Mutating a minibinder against the DNA mismatch repair protein MutT

The target is the DNA mismatch repair protein MutT from Bacteroidota.

Target sequence: MEMRKILPAVAALIQSDDGNVLLQRRKDSNRWGLIGGHVEFGETVEEAMLREVFEETGCRSEVLRCIGVYSSPKSQQYEREDGIVQYVTLYFEVSLLNEPDLLFTCNETCELKFFEVTKLPDEMLKMDPNWIKDALNKEGTFFIR

Starting minibinder sequence: MRSLEELERPIESGEKFRERRPYGRKLRELLQEYRAAESPEERERRLARLRAYFDYAEEAHRR

Computed backbone of the complex, before any changes:
Amino acid sequence: MEMRKILPAVAALIQSDDGNVLLQRRKDSNRWGLIGGHVEFGETVEEAMLREVFEETGCRSEVLRCIGVYSSPKSQQYEREDGIVQYVTLYFEVSLLNEPDLLFTCNETCELKFFEVTKLPDEMLKMDPNWIKDALNKEGTFFIR
Amino acid sequence: MRSLEELERPIESGEKFRERRPYGRKLRELLQEYRAAESPEERERRLARLRAYFDYAEEAHRR
């Protein structure tokens, strides 16, 4: 019997001073995406966000705002060996408190790189199509998608 | 700076991070990756990552 689960997740928009966005390449898929992961039992969504950022960048960080929640089955479903997971993803704007050491995080399981928003890599994980537009909104709107 | 033994003992026992399970799980993963390193350069990087995460986990746990 194929398992179907709905799980909470977090994703971080991290931008350089020039407005470039930090993406990670995951070894298991070889695709680029936002830093993020599961909310685990025993933590709040903010704690999960900060933990995931530290795990992948080695940087302490702070949440500036919640940009919105992404829950569309078209963009948030992922197939796994044992079934299908659909994420409810809280999407945060995050500021690093120190410069990331890209070599510190470069092992055989992931890679970190800043990309211009107009020159994103071709090999992206499935993403809500509005993720850049929502990030660039400066009016403080909370997007429900 | 913690010695390797000072890192390994609490990670393997699981007692120190029992209440915050993602930290203990990740620490065990990082320790396994450190032990599996195939070059001195990679082993050093993995140890540095393990130490940094251990310190982060301790700070998060105290809250």
């Amino acid at each position: 019997m194929e398992m179907r689960k709905i799980l909470p997740a977090v994703a971080a928009l991290i931008q350089s001073d020039d407005g470039n966005v930090l993406l990670q390449r995951r070894k298991d898929s070889n695709r680029w995406g936002l830093i993020g992961g599961h909310v685990e039992f025993g933590e709040t969504v903010e704690e999960a966000m900060l933990r995931e950022v530290f795990e992948e960048t080695g940087c302490r960080s702070e949440v500036l705002r919640c940009i919105g929640v992404y829950s569309s089955p078209k963009s948030q479903q992922y197939e796994r060996e044992d079934g299908i997971v659909q994420y409810v993803t809280l999407y945060f704007e995050v500021s690093l408190l120190n410069e990331p050491d890209l070599l510190f995080t470069c092992n055989e399981t992931c890679e970190l790189k800043f990309f211009e928003v107009t020159k994103l890599p071709d090999e992206m994980l499935k993403m809500d199509p509005n993720w850049i537009k929502d990030a660039l909104n400066k009016e403080g709107t909370f997007f429900i998608r | 700076m913690r010695s390797l033994e000072e890192l390994e003992r609490p990670i393997e026992s699981g007692e120190k991070f029992r209440e915050r399970r993602p930290y203990g799980r990740k620490l065990r993963e990082l320790l396994q990756e450190y032990r599996a390193a195939e070059s001195p350069e990679e082993r050093e990087r993995r140890l540095a990552r393990l130490r940094a995460y251990f310190d982060y986990a301790e700070e998060a746990h105290r809250r």

All structures and effects described here come from computational prediction, and none has been measured.

Grafting K26H onto the starting design is predicted to loosen its grip on the target. Lys26, in the binder's second helix, lies against target Glu55, whereas the histidine variant cannot be placed on the target with confidence. A long, positive side chain probably suits this acidic neighbour better than a shorter, mostly neutral ring. The starting design remains the reference, the best design so far, from which each new variant is made.

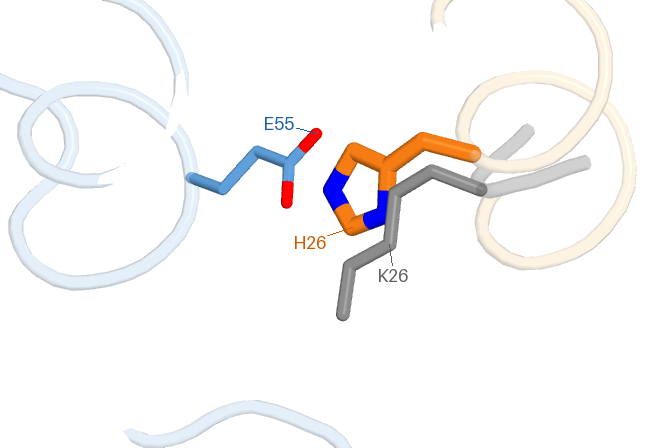
The K26H site, with the old side chain in gray, the new one in orange and target Glu55 in blue. Dashes in these pictures mark polar contacts in a single prediction; the text follows the consensus of the predictions, so the two can differ.

Relative to the reference, A52G makes little difference to the predicted association. Ala52, in the binder's third helix, only grazes target Phe54, and glycine does the same. The methyl group seems to contribute little, and the alanine stays.

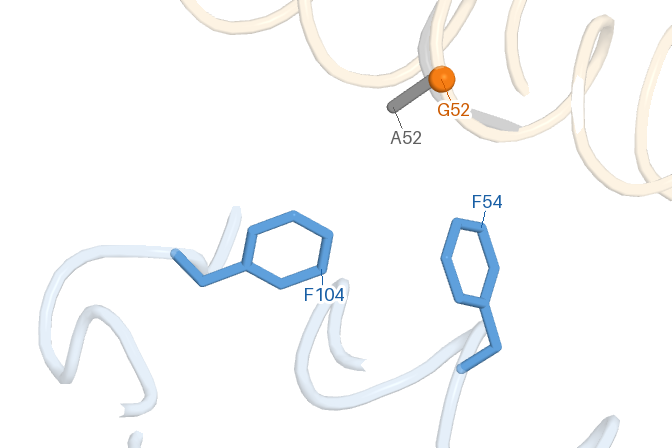
A52G beside target Phe54 and Phe104.

Next to the reference, the P22N variant is expected to bind about equally well. Pro22, near the start of the binder's second helix, rests against target Glu40, Glu43 and Arg51. Asparagine keeps the Glu40 contact and forms a hydrogen bond to Glu43, but loses Arg51. The gain and loss may cancel, and the mutation is not kept.

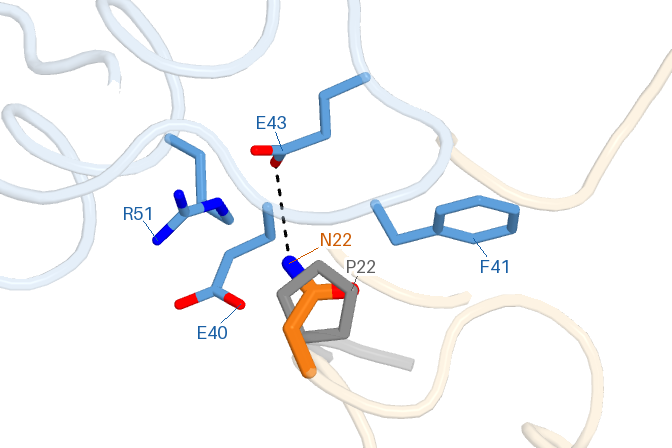
P22N with target Glu40, Phe41, Glu43 and Arg51.

Introducing Y53L into the reference loosens its modelled hold on the target. Tyr53, in the binder's third helix, packs against target Phe54 and Glu55 and also hydrogen-bonds to Glu55. With leucine, no reliable binding arrangement emerges. Leucine has neither a flat ring nor a hydroxyl, which suggests that hydrophobic character alone is insufficient here.

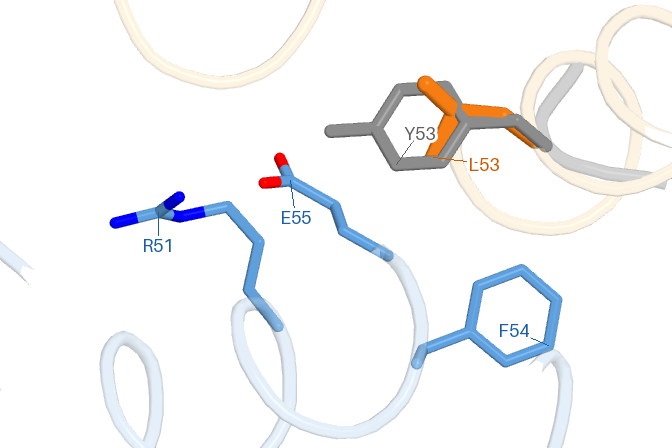
Y53L with target Arg51, Phe54 and Glu55.

Compared with the reference, K26D greatly weakens the computed association. The binder's Lys26 contact with target Glu55 gives way to a complex of uncertain geometry. Aspartate shortens the side chain and reverses its charge, so repulsion from Glu55 could explain why it costs more than histidine.

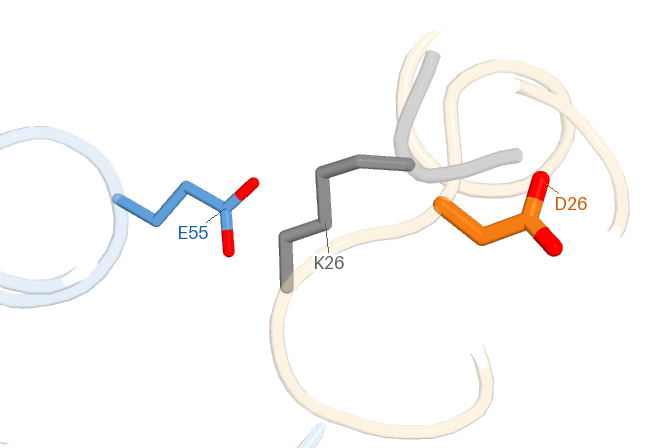
K26D beside target Glu55.

Set against the reference, the R25F variant is predicted to bind about as well. Arg25, in the binder's second helix, forms a salt bridge with target Glu40, while phenylalanine finds no consistent partner. That salt bridge appears dispensable, but its removal brings no gain and arginine is retained.

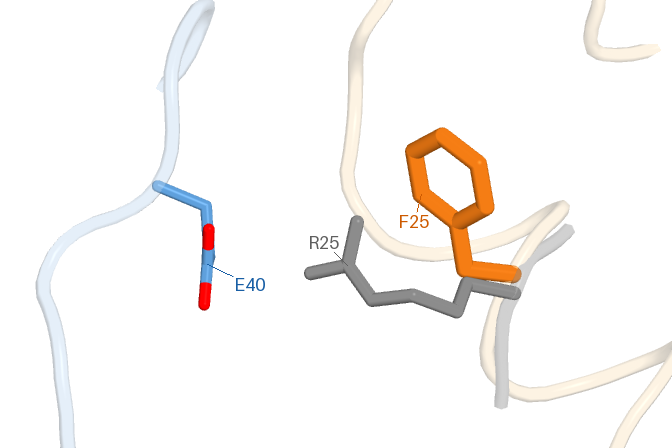
R25F beside target Glu40.

Placing Y53R in the reference sharply loosens its predicted grip. Where the binder's tyrosine fits against target Phe54 and Glu55, arginine leaves the binder without a well-defined placement. A positive charge might look attractive beside Glu55, but it apparently cannot replace an aromatic ring bearing a hydrogen-bond donor.

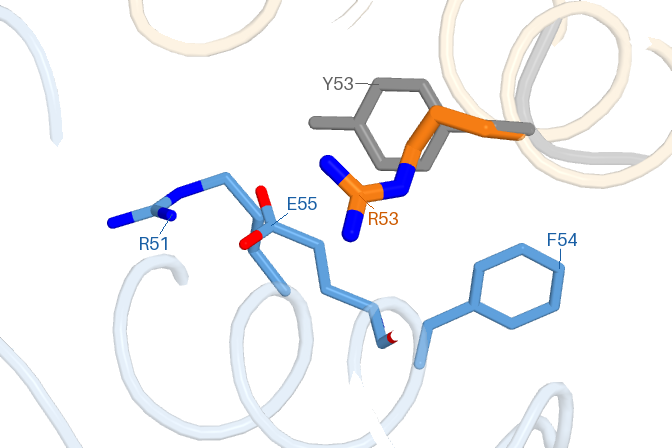
Y53R laid onto the earlier design's pose, with target Arg51, Phe54 and Glu55.

Relative to the reference, E59I weakens the modelled association. Glu59, toward the end of the binder's third helix, makes a salt bridge with target Arg60. Isoleucine only brushes that arginine and offers no opposite charge, so the missing ion pair is the likely cause.

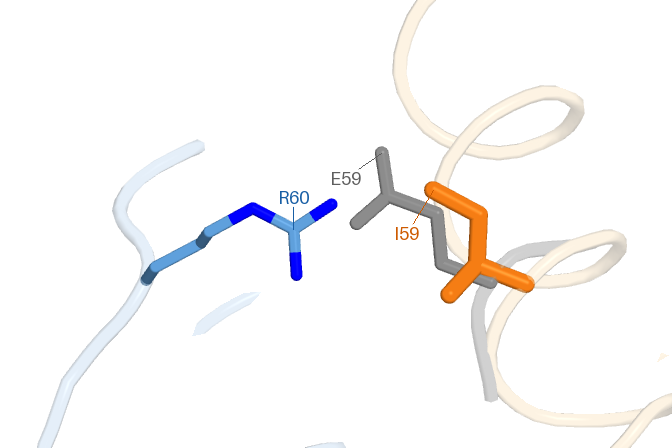
E59I beside target Arg60.

Next to the reference, the R20I variant shows much the same predicted binding. Arg20, in the binder loop before the second helix, lightly contacts target Gly42 and Glu47. Isoleucine settles against target Phe41 instead. This hydrophobic contact seems to be an even trade for the old ones, and the reference is unchanged.

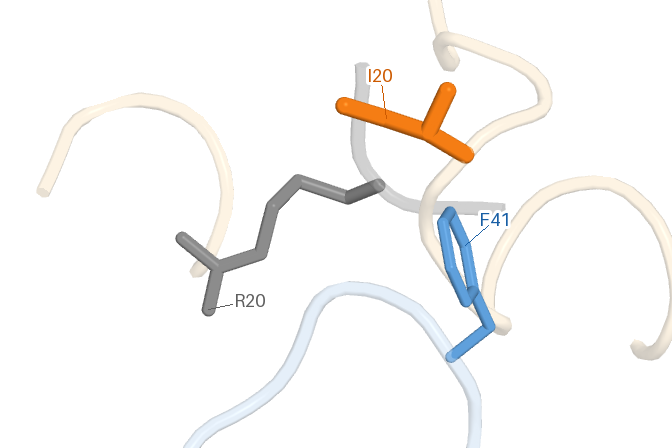
R20I beside target Phe41, with the old binder laid onto the new pose.

Grafting Y56E onto the reference is expected to loosen its grip severely. Tyr56, about a turn beyond Tyr53 on the binder's third helix, lies against target Arg51 and Phe54. The glutamate variant yields no trustworthy complex. Although glutamate could in principle pair with Arg51, this patch probably needs the broad packing surface of the ring.

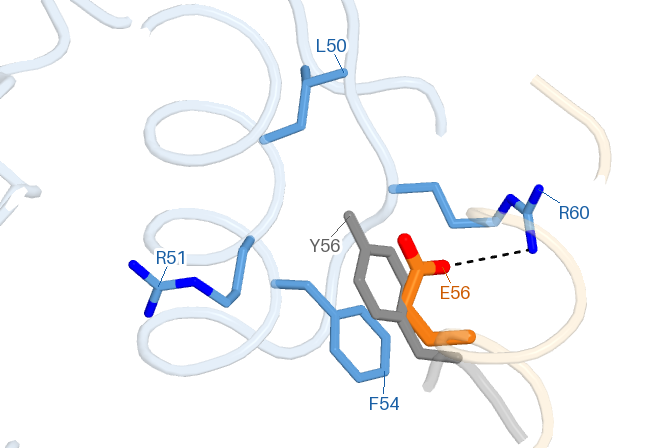
Y56E with target Leu50, Arg51, Phe54 and Arg60.

Compared with the reference, Y53H weakens the predicted association. Histidine only skims target Phe54 and Glu55 and lacks the tyrosine's hydrogen bond. Binder Arg49 also loses its hydrogen bond to the backbone of Glu55. The smaller ring appears to fall short of the target, with consequences one helical turn away.

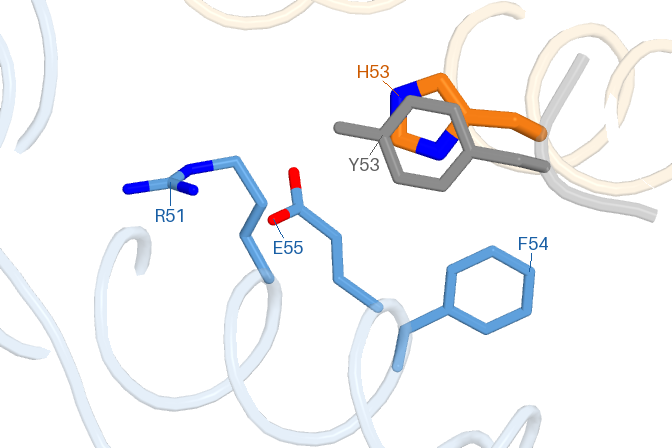
Y53H with target Arg51, Phe54 and Glu55.

Set against the reference, the R21P variant is predicted to bind better. Arg21, at the start of the binder's second helix, has no lasting contact with the target, while proline lightly touches target Phe41. So faint a contact hardly explains the gain. Proline is often well suited to the first turn of a helix, and may steady the backbone here. R21P is carried forward, and this variant becomes the reference.

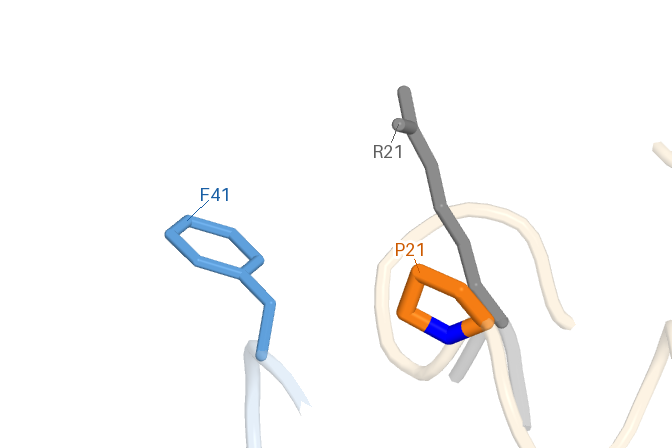
R21P beside target Phe41.

Adding Y53K to the new reference greatly loosens its computed hold. The binder gives up the ring that meets target Phe54 and the hydroxyl suited to target Glu55, and its position becomes uncertain. As with arginine, a flexible positive side chain seems a poor match for this partly aromatic surface.

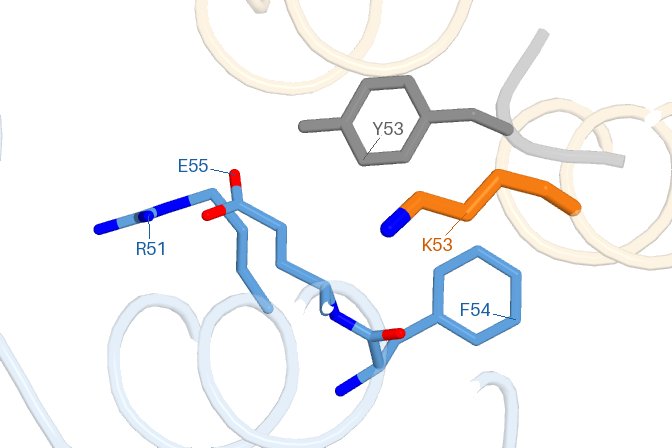
Y53K with target Arg51, Phe54 and Glu55.

Relative to the reference, Y53P weakens the predicted association by a wide margin. No dependable arrangement replaces the tyrosine's contacts with target Phe54 and Glu55. Unlike binder position 21, position 53 lies well within a helix, where proline interrupts backbone hydrogen bonding. Distortion may therefore add to the cost of losing the aromatic ring.

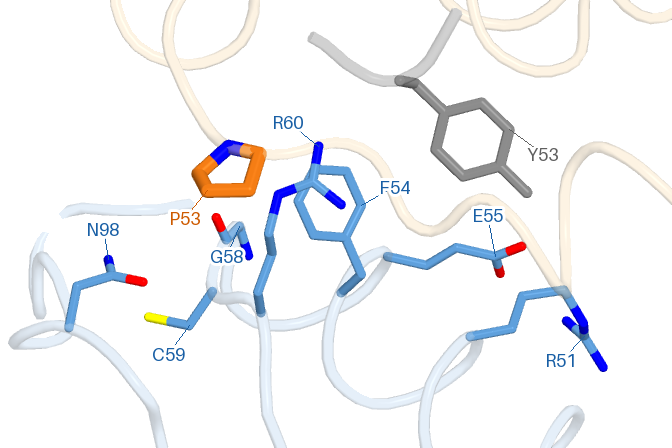
Y53P laid onto the earlier design's pose, with target residues including Arg51, Phe54, Glu55 and Arg60.

Next to the reference, the Y53N variant is expected to bind less well. Asparagine still rests against target Phe54, but both the packing and the hydrogen bond with target Glu55 disappear. Its amide can donate a hydrogen bond, yet is probably too close to the binder's backbone to stand in for the tyrosine hydroxyl.

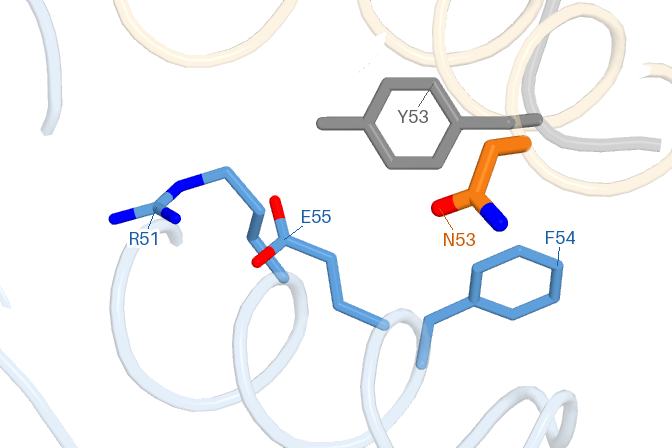
Y53N with target Arg51, Phe54 and Glu55.

Introducing Y23W into the reference makes its predicted grip much looser. Tyr23, in the binder's second helix, leans on target Arg51, and the tryptophan variant has no convincing fit to the target. The larger ring may be hard to accommodate, or the hydroxyl may matter, but the contacts do not settle the question.

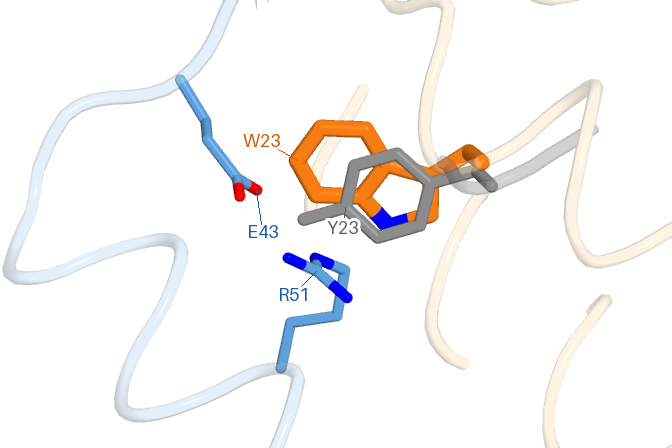
Y23W with target Glu43 and Arg51.

Compared with the reference, E33D leaves the modelled association essentially unaltered. Glu33, farther along the binder's second helix, hydrogen-bonds to target Asn107. Aspartate, shorter by one methylene group, scarcely reaches that residue. The bond seems to matter little, and the mutation is not adopted.

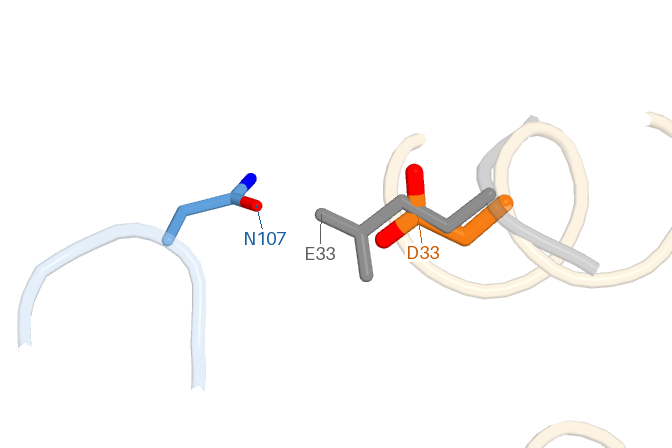
E33D beside target Asn107.

Set against the reference, the Y53E variant is predicted to bind far worse. The tyrosine's fit against target Phe54 and Glu55 gives way to an unresolved binding mode. Glutamate removes the aromatic surface and would put a negative charge beside Glu55, plausibly replacing a hydrogen bond with repulsion.

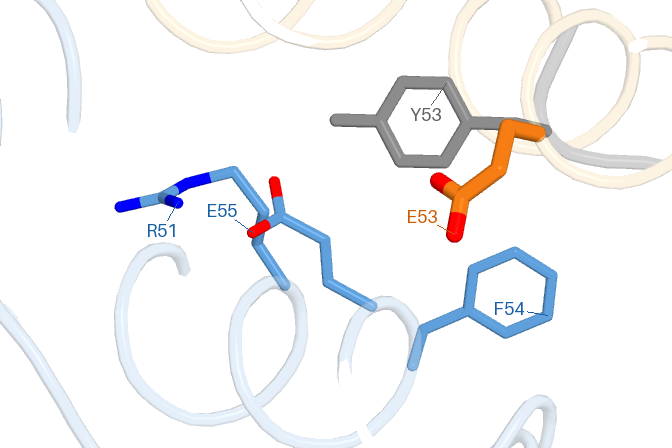
Y53E with target Arg51, Phe54 and Glu55.

Grafting P22K onto the reference greatly improves its predicted grip. In this reference, binder Pro22 contacts target Glu40 and Arg51. Lysine keeps both partners, although its charge comes close to the like charge of Arg51. Nearby, binder Arg20 now packs against target Gly42, and binder Pro21 sits more fully against target Phe41. Replacing the second of two consecutive prolines may let this segment settle onto the target loop, and the loop's acidic residues may offset the repulsion. P22K is kept, though its benefit has been examined only in the presence of R21P.

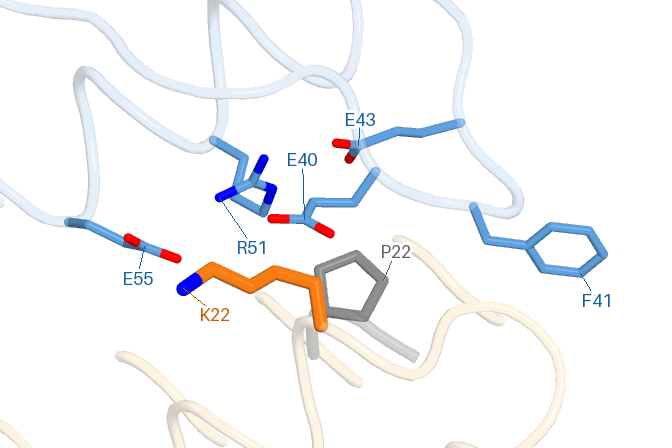
P22K with target Glu40, Phe41, Glu43, Arg51 and Glu55.

The best design overall is R21P+P22K. It is predicted to bind far better than the starting design, and its interface is modelled with confidence.

Final minibinder sequence: MRSLEELERPIESGEKFRERPKYGRKLRELLQEYRAAESPEERERRLARLRAYFDYAEEAHRR

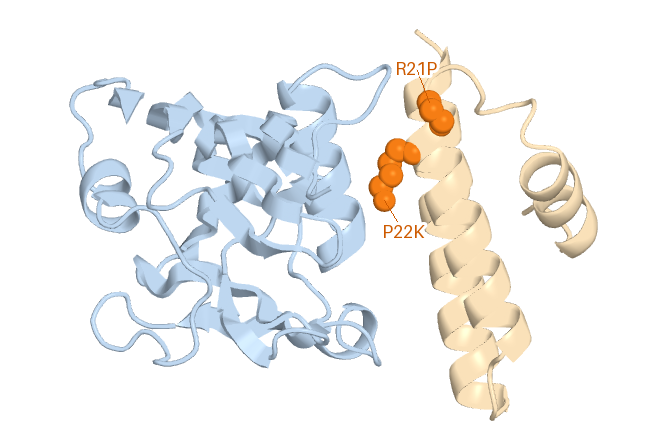
The whole final complex, with the target in pale blue, the binder in pale orange and the side chains changed by R21P+P22K as orange spheres.

The predictions favor a binder that covers the target's helical patch of Arg51, Phe54 and Glu55 with tyrosines. The evidence is fullest for binder Tyr53, which combines ring packing with a hydrogen bond to Glu55. Leucine, histidine and asparagine all lower predicted binding there, and arginine, lysine, glutamate and proline lower it much further. Binder Tyr56 lies against target Arg51, Phe54 and Arg60 in the final model and hydrogen-bonds to the backbone of target Leu50, while binder Tyr23 also meets Arg51. Glutamate at position 56 and tryptophan at position 23 are both strongly disfavored.

Around these rings, the predictions favor complementary charges: binder Lys26 beside target Glu55, in preference to histidine and especially aspartate, and binder Glu59 paired with target Arg60, in preference to isoleucine. Binder positions 20, 25, 33 and 52 each tolerate the one replacement tried. In the final model, binder Arg49 contacts target Phe104 and the Glu55 backbone, and binder Arg46 pairs with target Glu108, but neither arginine has been tested by mutation. Finally, at the start of the binder's second helix, the predictions favor Pro21 followed by Lys22, a combination that brings binder residues 20 to 22 against the target loop from Glu40 to Gly42.